Target: the DUF6876 family protein from Weeksellaceae, possibly a single domain of it.

Target sequence: MTIHLTTTLHHFLQCNHAFWIAEFILLMQSKPEVIAEPFQVWKFLRLPNSLFQIKLEDGNRNIIIIHHKHWEVPSIYECEIWFENNVLYLPHER

Starting nanobody, numbered sequentially: QVQLVESGGGLVQAGGSLRLSCAASGFTFSDNSTAWYRQAPGKEREWVAAIVSDGGNIRYADSVKGRFTISRDNAKNTVYLQMNSLKPEDTAVYYCNVLDLDESGNLTPYWGQGTQVTVSA

Folding the sequences together gives this model.
Amino acid sequence: MTIHLTTTLHHFLQCNHAFWIAEFILLMQSKPEVIAEPFQVWKFLRLPNSLFQIKLEDGNRNIIIIHHKHWEVPSIYECEIWFENNVLYLPHER
Amino acid sequence: QVQLVESGGGLVQAGGSLRLSCAASGFTFSDNSTAWYRQAPGKEREWVAAIVSDGGNIRYADSVKGRFTISRDNAKNTVYLQMNSLKPEDTAVYYCNVLDLDESGNLTPYWGQGTQVTVSA
């Protein structure tokens, strides 16, 4: 499965050393409960002790997946990234 | 056209070592995120180690930190996983993964065929 990163998102991830976010979202598409959602809202929130909470919502605030990941050198405190039609982008680009 | 060929798996006793290789062709390896994953029988595929494209940062799963070392030789287009102090719970099929980001912003995953690692007690 190939996904497209908008130029704006690509620059944002590059500047924040956060390409793992796009990589994570891409690989999560192998899960049936994820790929079944045509409009995906991915929310990343930094928690104490270098832990990140990752939530997938369906655009109606229904939570599909909650995942936690240790990210020891994050420059991001929180962000929201949208995915539809195999395009990954920031909310303000819509 | 992109090919990943894994080698170096096998049977080893607990406490032993193995070195996995993943030779890539069909693209330039230096700008890609590369990773090792593993899948034990009856379990989901899990991430083991990665070299991330943004700055070449190296990351390990907690279960392998201090025992495994990922490295890359860009001249040979090859990624390695040095596995030391192996435990029976490291028994799995190990997969090489490359994420290719092209000039147009398209991100495509490539996977090797996997190589079996079996660690006997």

All structures and binding effects here are computer predictions, not measurements.

## Mutant 1

Q: In the starting design, our initial reference, CDR3 residue T108 hydrogen-bonds to target T2 and packs against it. What does T108F do?

A: Predicted affinity decreases sharply, and no reliable binding pose emerges. Phenylalanine cannot make the side-chain hydrogen bond and may be too bulky.

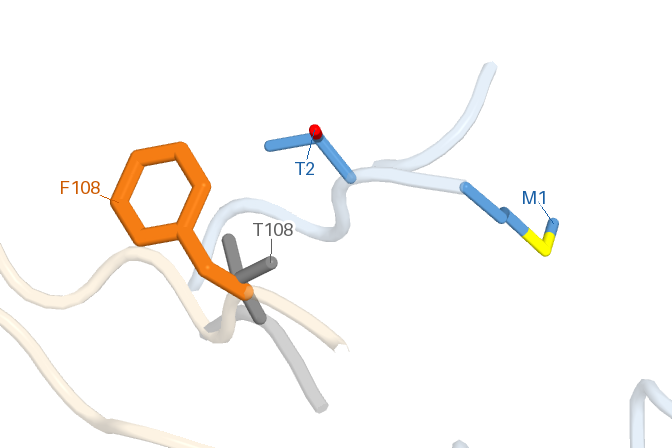
T108F beside target M1 and T2, with the old side chain gray, the new one orange and target residues blue. These views use one predicted model apiece and draw its polar contacts as dashes; only those that persist from model to model count as bonds in the text.

## Mutant 2

Q: Binder D54 (CDR2) packs against target F19 and hydrogen-bonds to its backbone. In CDR3, N106 touches target T2 and hydrogen-bonds to H4, while P109 rests on target L26. How does D54V+N106H+P109Y fare?

A: It scores far below the reference, with no dependable pose. Valine gives up a hydrogen-bonding group, but any of the mutations could be responsible.

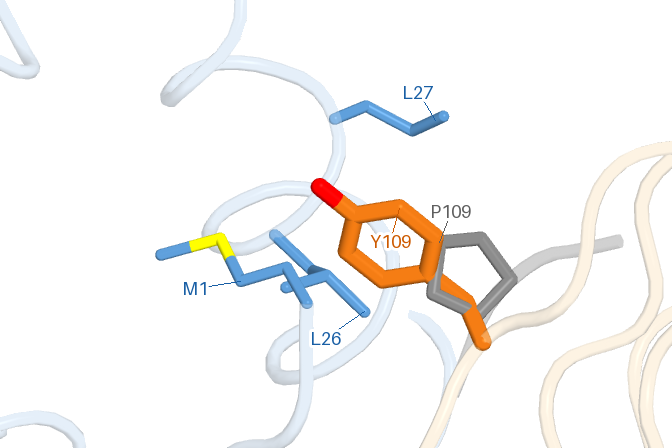
P109Y near target M1, L26 and L27.

## Mutant 3

Q: What does P109Y do alone, replacing the proline that lies against target L26?

A: It is predicted to be very harmful, again leaving the pose uncertain. Tyrosine probably does not fit here, which could suffice to explain mutant 2.

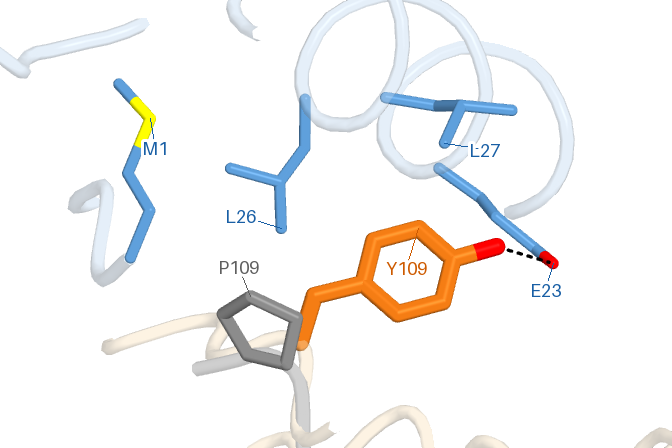
P109Y with target M1, E23, L26 and L27.

## Mutant 4

Q: T108Y retains a hydroxyl at the position that hydrogen-bonds to target T2. What happens?

A: Predicted affinity decreases steeply, and the complex cannot be modelled with confidence. Tyrosine's hydroxyl sits much farther out than threonine's, and both aromatic results suggest limited room.

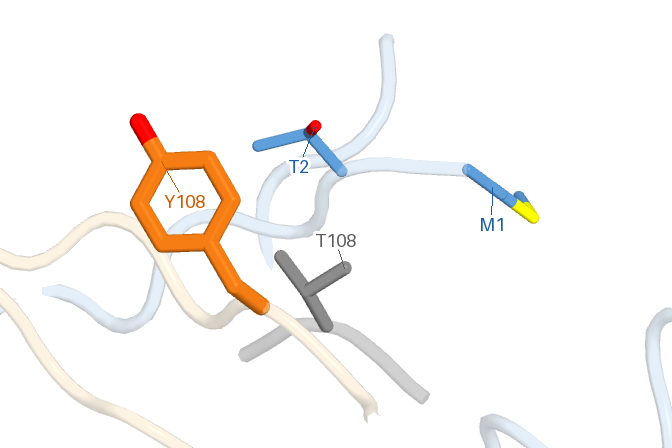
T108Y next to target M1 and T2.

## Mutant 5

Q: CDR3 residue L99 packs against target E23. What is the effect of L99E?

A: The mutant scores far below the reference and has no reliable pose. Repulsion between neighboring carboxylates is a likely cause.

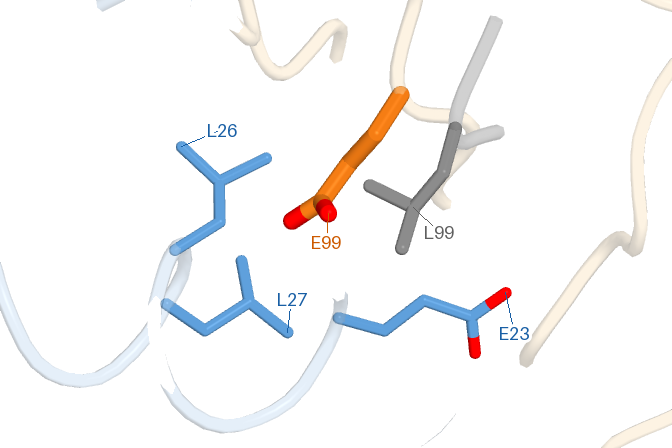
L99E laid onto the reference pose, near target E23, L26 and L27.

## Mutant 6

Q: CDR3 residue G105 forms a backbone-to-backbone hydrogen bond with target L5. How does G105L compare?

A: Predicted affinity increases, making this the new reference. Leucine keeps the bond and packs against target L5, T7 and H10, apparently covering surface that glycine left bare. Binder L107 also gains contact with target F19.

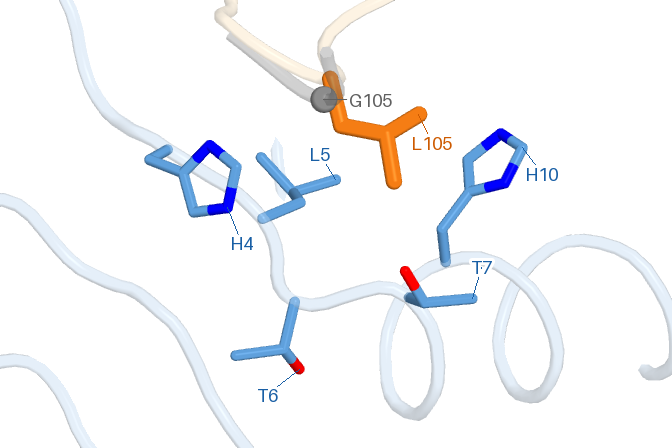
G105L among target H4, L5, T6, T7 and H10.

## Mutant 7

Q: Binder D54 contacts target F19, N57 (CDR2) has no stable contact, and P109 touches target L26. What comes of D54E+N57I+P109S?

A: The combination is predicted to be helpful and becomes the reference. E54 packs against target H17 and F19 and hydrogen-bonds to the A18 and F19 backbone. S109 still touches target L26 and adds a backbone bond to M1, while I57 finds no consistent partner. Glutamate's reach and serine's backbone NH, which proline lacks, may both contribute.

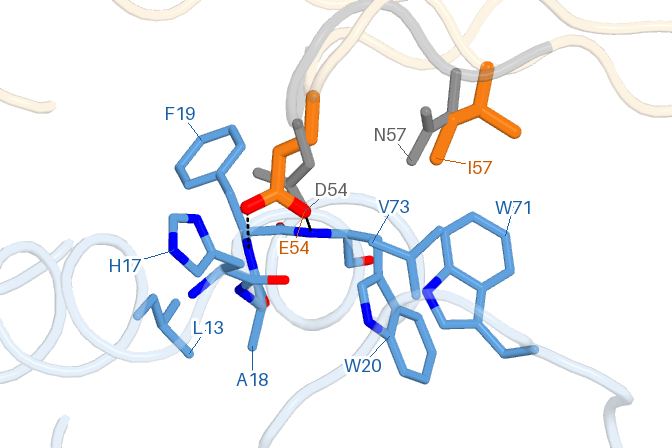
D54E and N57I with target L13, H17, A18, F19, W20, W71 and V73.

## Mutant 8

Q: Binder L99 now touches target E23 and L27, T108 bonds to target T2, and S109 contacts target M1 and L26. How does L99F+T108S+S109P fare?

A: It scores far below the reference. The pose shifts: F99 meets target L27, M28 and K31, positions 108 and 109 disengage, and binder S53 and E54 lose contacts. Proline's missing NH or phenylalanine's bulk could be involved, but neither is tested separately.

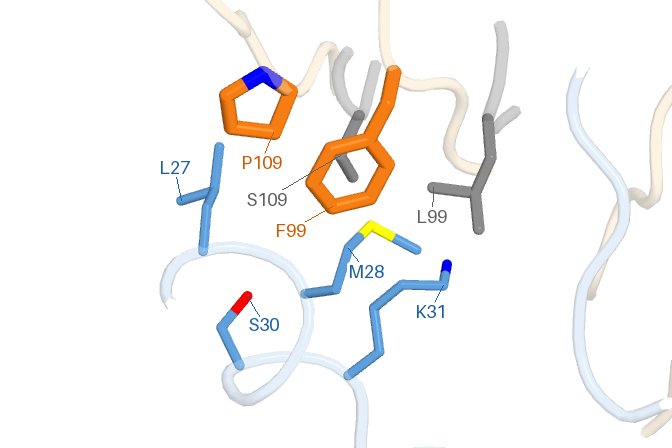
L99F and S109P near target L27, M28, S30 and K31, with the old binder laid onto the new pose.

## Mutant 9

Q: CDR3 residue L107 pairs its backbone with target I3 and packs against I3, F19, A22, E23 and L26. What does L107Q do?

A: Predicted affinity decreases greatly, and no trustworthy pose remains. A polar amide probably suits this largely hydrophobic patch poorly.

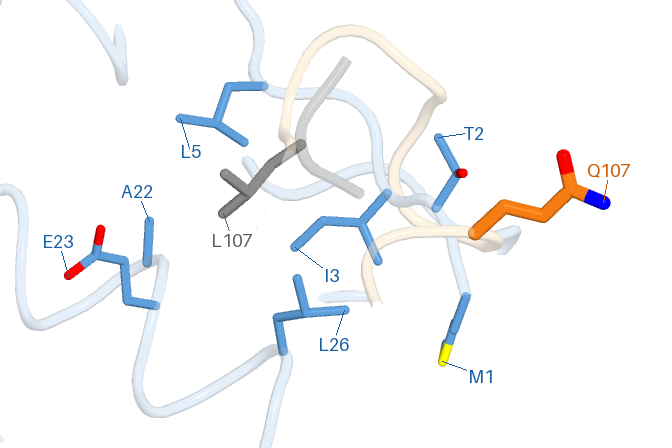
L107Q laid onto the reference pose, among target M1, T2, I3, L5, A22, E23 and L26.

## Mutant 10

Q: CDR2 residue V52 only grazes target E23. What is expected of V52H?

A: This mutant scores above the reference and replaces it. H52 packs against target W71, likely because its ring reaches farther than valine. Binder R59 gains a hydrogen bond to the target H70 backbone, though it also nears the like-charged K69.

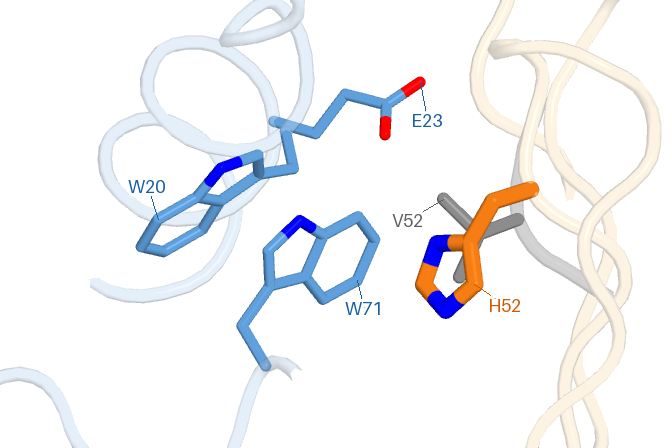
V52H with target W20, E23 and W71.

## Mutant 11

Q: Binder S33 (CDR1) and S53 (CDR2) both hydrogen-bond to target E23, and I57 now touches target V73. How does S33R+S53H+I57P compare?

A: The set is predicted to be very harmful. R33 forms a salt bridge with target E23, but H53 and P57 make no lasting contact. Binder H52 loses target W71, and E54 loses H17 and its F19 backbone bond. The larger side chains or the proline may displace CDR2.

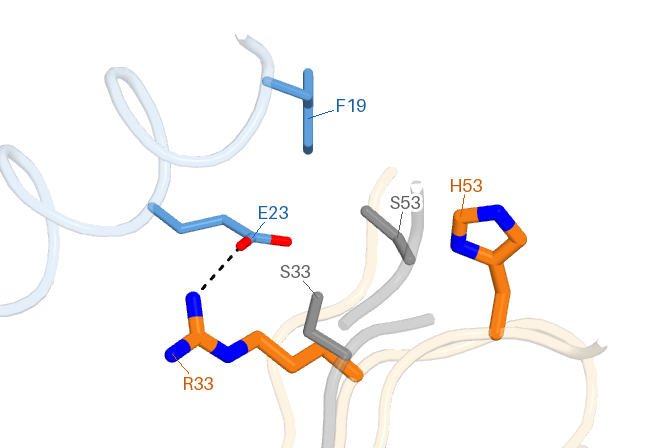
S33R and S53H beside target F19 and E23.

## Mutant 12

Q: Binder S53 bonds to target E23, E54 to the backbone of target A18, F19 and W20, and L107 covers the patch around target A22. What does S53Y+E54Q+L107V do?

A: Predicted affinity decreases sharply. Y53 trades its bond for packing on target F19, and Q54 moves to target Q14 and H17. V107 keeps its backbone bond but packs only against target L5 and L26. Binder H52 gains a bond to target E23, yet the combined losses probably outweigh it.

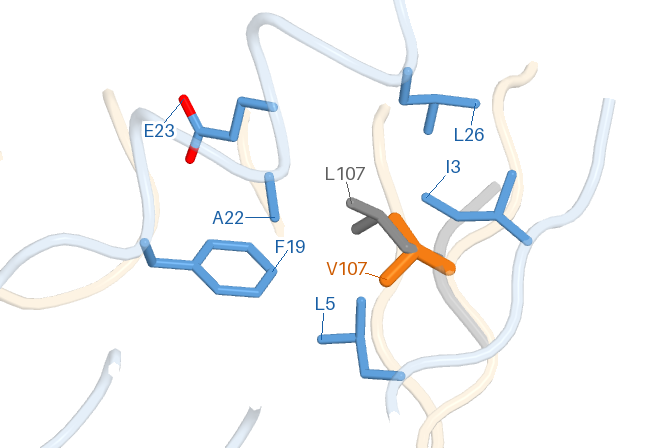
L107V among target I3, L5, F19, A22, E23 and L26.

## Mutant 13

Q: Binder L99 lies against target E23 and L27. What about L99Y?

A: It is predicted to be harmless, scoring about level with the reference, which stays. Y99 packs against target E23 and L26 and bonds to the E23 backbone. Losing target L27, along with binder T108's packing on target T2, may offset that gain.

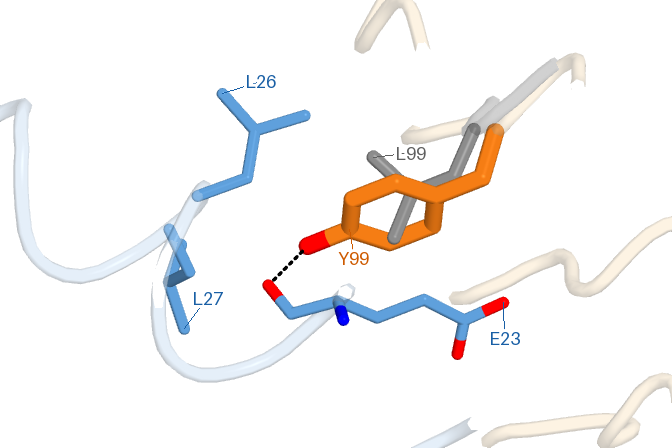
L99Y with target E23, L26 and L27.

## Mutant 14

Q: Binder H52 packs against target W71, N97 (CDR3) brushes target L27, and T108 packs against and bonds to target T2. How does H52Y+N97I+T108S fare?

A: Predicted affinity increases, and all three mutations carry forward. Y52 packs against target W20 and W71 and hydrogen-bonds to K69. I97 remains peripheral, and S108 keeps the bond to target T2. Binder Y37 gains target L27, and S109 bonds further to target M1. Tyrosine is a plausible contributor, though its effect is not isolated.

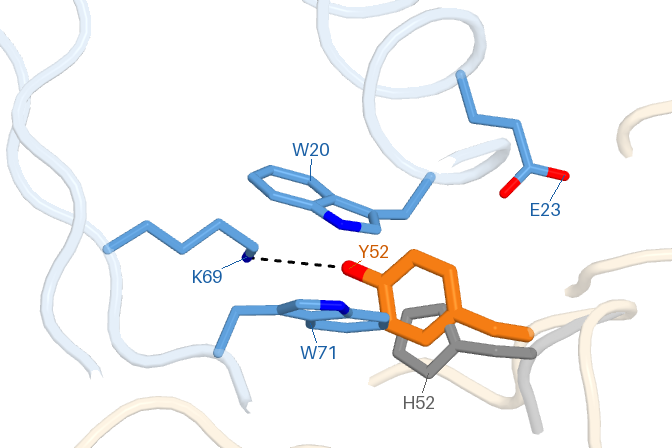
H52Y near target W20, E23, K69 and W71.

## Mutant 15

Q: CDR2 residue R59 bonds to the target H70 backbone and packs against W71. What follows from the charge reversal R59E?

A: The mutant scores below the reference. E59 forms a salt bridge with target K69 but gives up arginine's contacts. Binder Y52 loses its bond to target K69, and framework E44 its salt bridge with target K31. These losses seem to outweigh the new contacts.

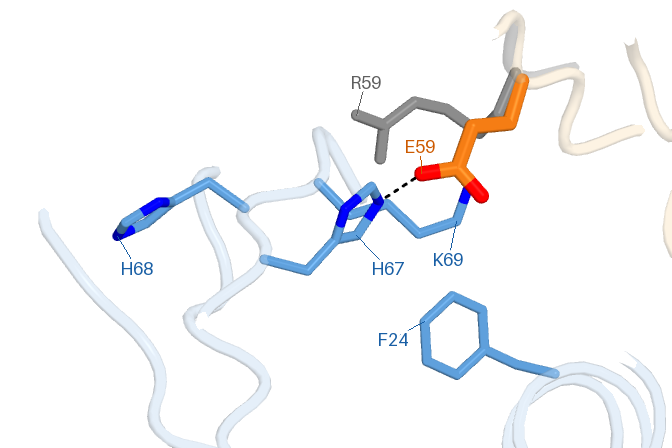
R59E near target F24, H67, H68 and K69, with the old binder laid onto the new pose.

## Mutant 16

Q: Binder L99 still touches target E23 and L27. What does L99Y do in the current reference?

A: This time it is predicted to be harmful. Y99 packs against target E23 and L26 without its earlier hydrogen bond. Binder W111 picks up target L27, while S109 loses a bond to target M1. Tyrosine's value here evidently depends on the surrounding sequence.

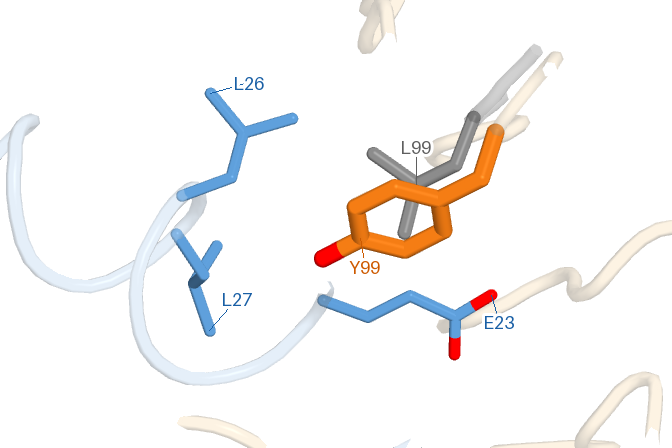
L99Y beside target E23, L26 and L27.

## Mutant 17

Q: Binder I57 now packs against target W71. How does I57M compare?

A: Predicted affinity is essentially unchanged, so the reference stays. M57 touches target W71 and V73, and binder W111 meets target L27, without evident benefit. Either hydrophobic side chain seems adequate.

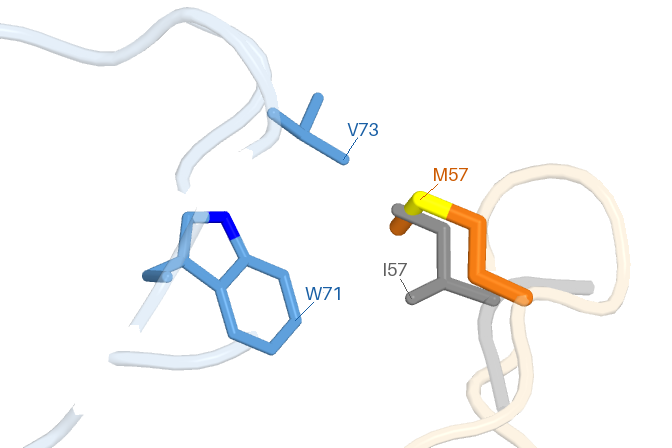
I57M with target W71 and V73.

## What this target wants

The best design is mutant 14, carrying V52Y+D54E+N57I+N97I+G105L+T108S+P109S. It scores far above the start and has a confidently modelled interface.

Final sequence: QVQLVESGGGLVQAGGSLRLSCAASGFTFSDNSTAWYRQAPGKEREWVAAIYSEGGIIRYADSVKGRFTISRDNAKNTVYLQMNSLKPEDTAVYYCIVLDLDESLNLSSYWGQGTQVTVSA

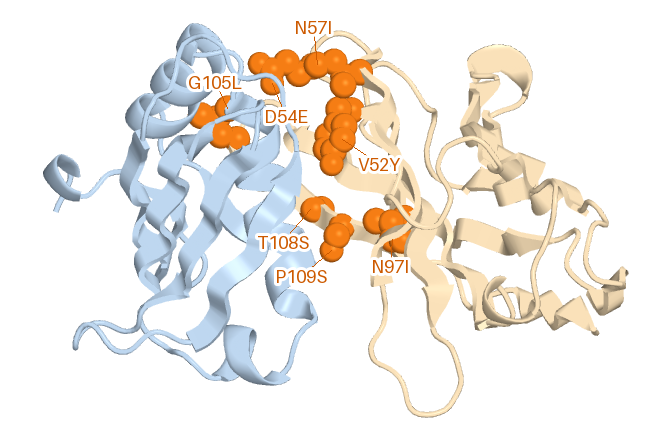
The final complex, with the target pale blue, the binder pale orange and mutated side chains as orange spheres.

The predictions favor a CDR3 whose backbone pairs with target M1, I3 and L5. Along it, they favor leucine at binder positions 105 and 107 for hydrophobic packing, a small hydroxyl side chain at 108 for target T2, and leucine at 99 against target E23 and L27. Serine at 109 suits the backbone pairing, though it arrives with other mutations.

In CDR2, the predictions favor an aromatic residue at 52, isoleucine or methionine at 57 and arginine at 59, all meeting target W71. The best design also uses E54 to bond to the target A18 and F19 backbone, and S33 in CDR1 to bond to target E23.

They disfavor aromatic rings at binder position 108, tyrosine at 109, glutamate at 99 or 59, and glutamine at 107. New salt bridges that come at the expense of existing contacts are also predicted to be a poor trade.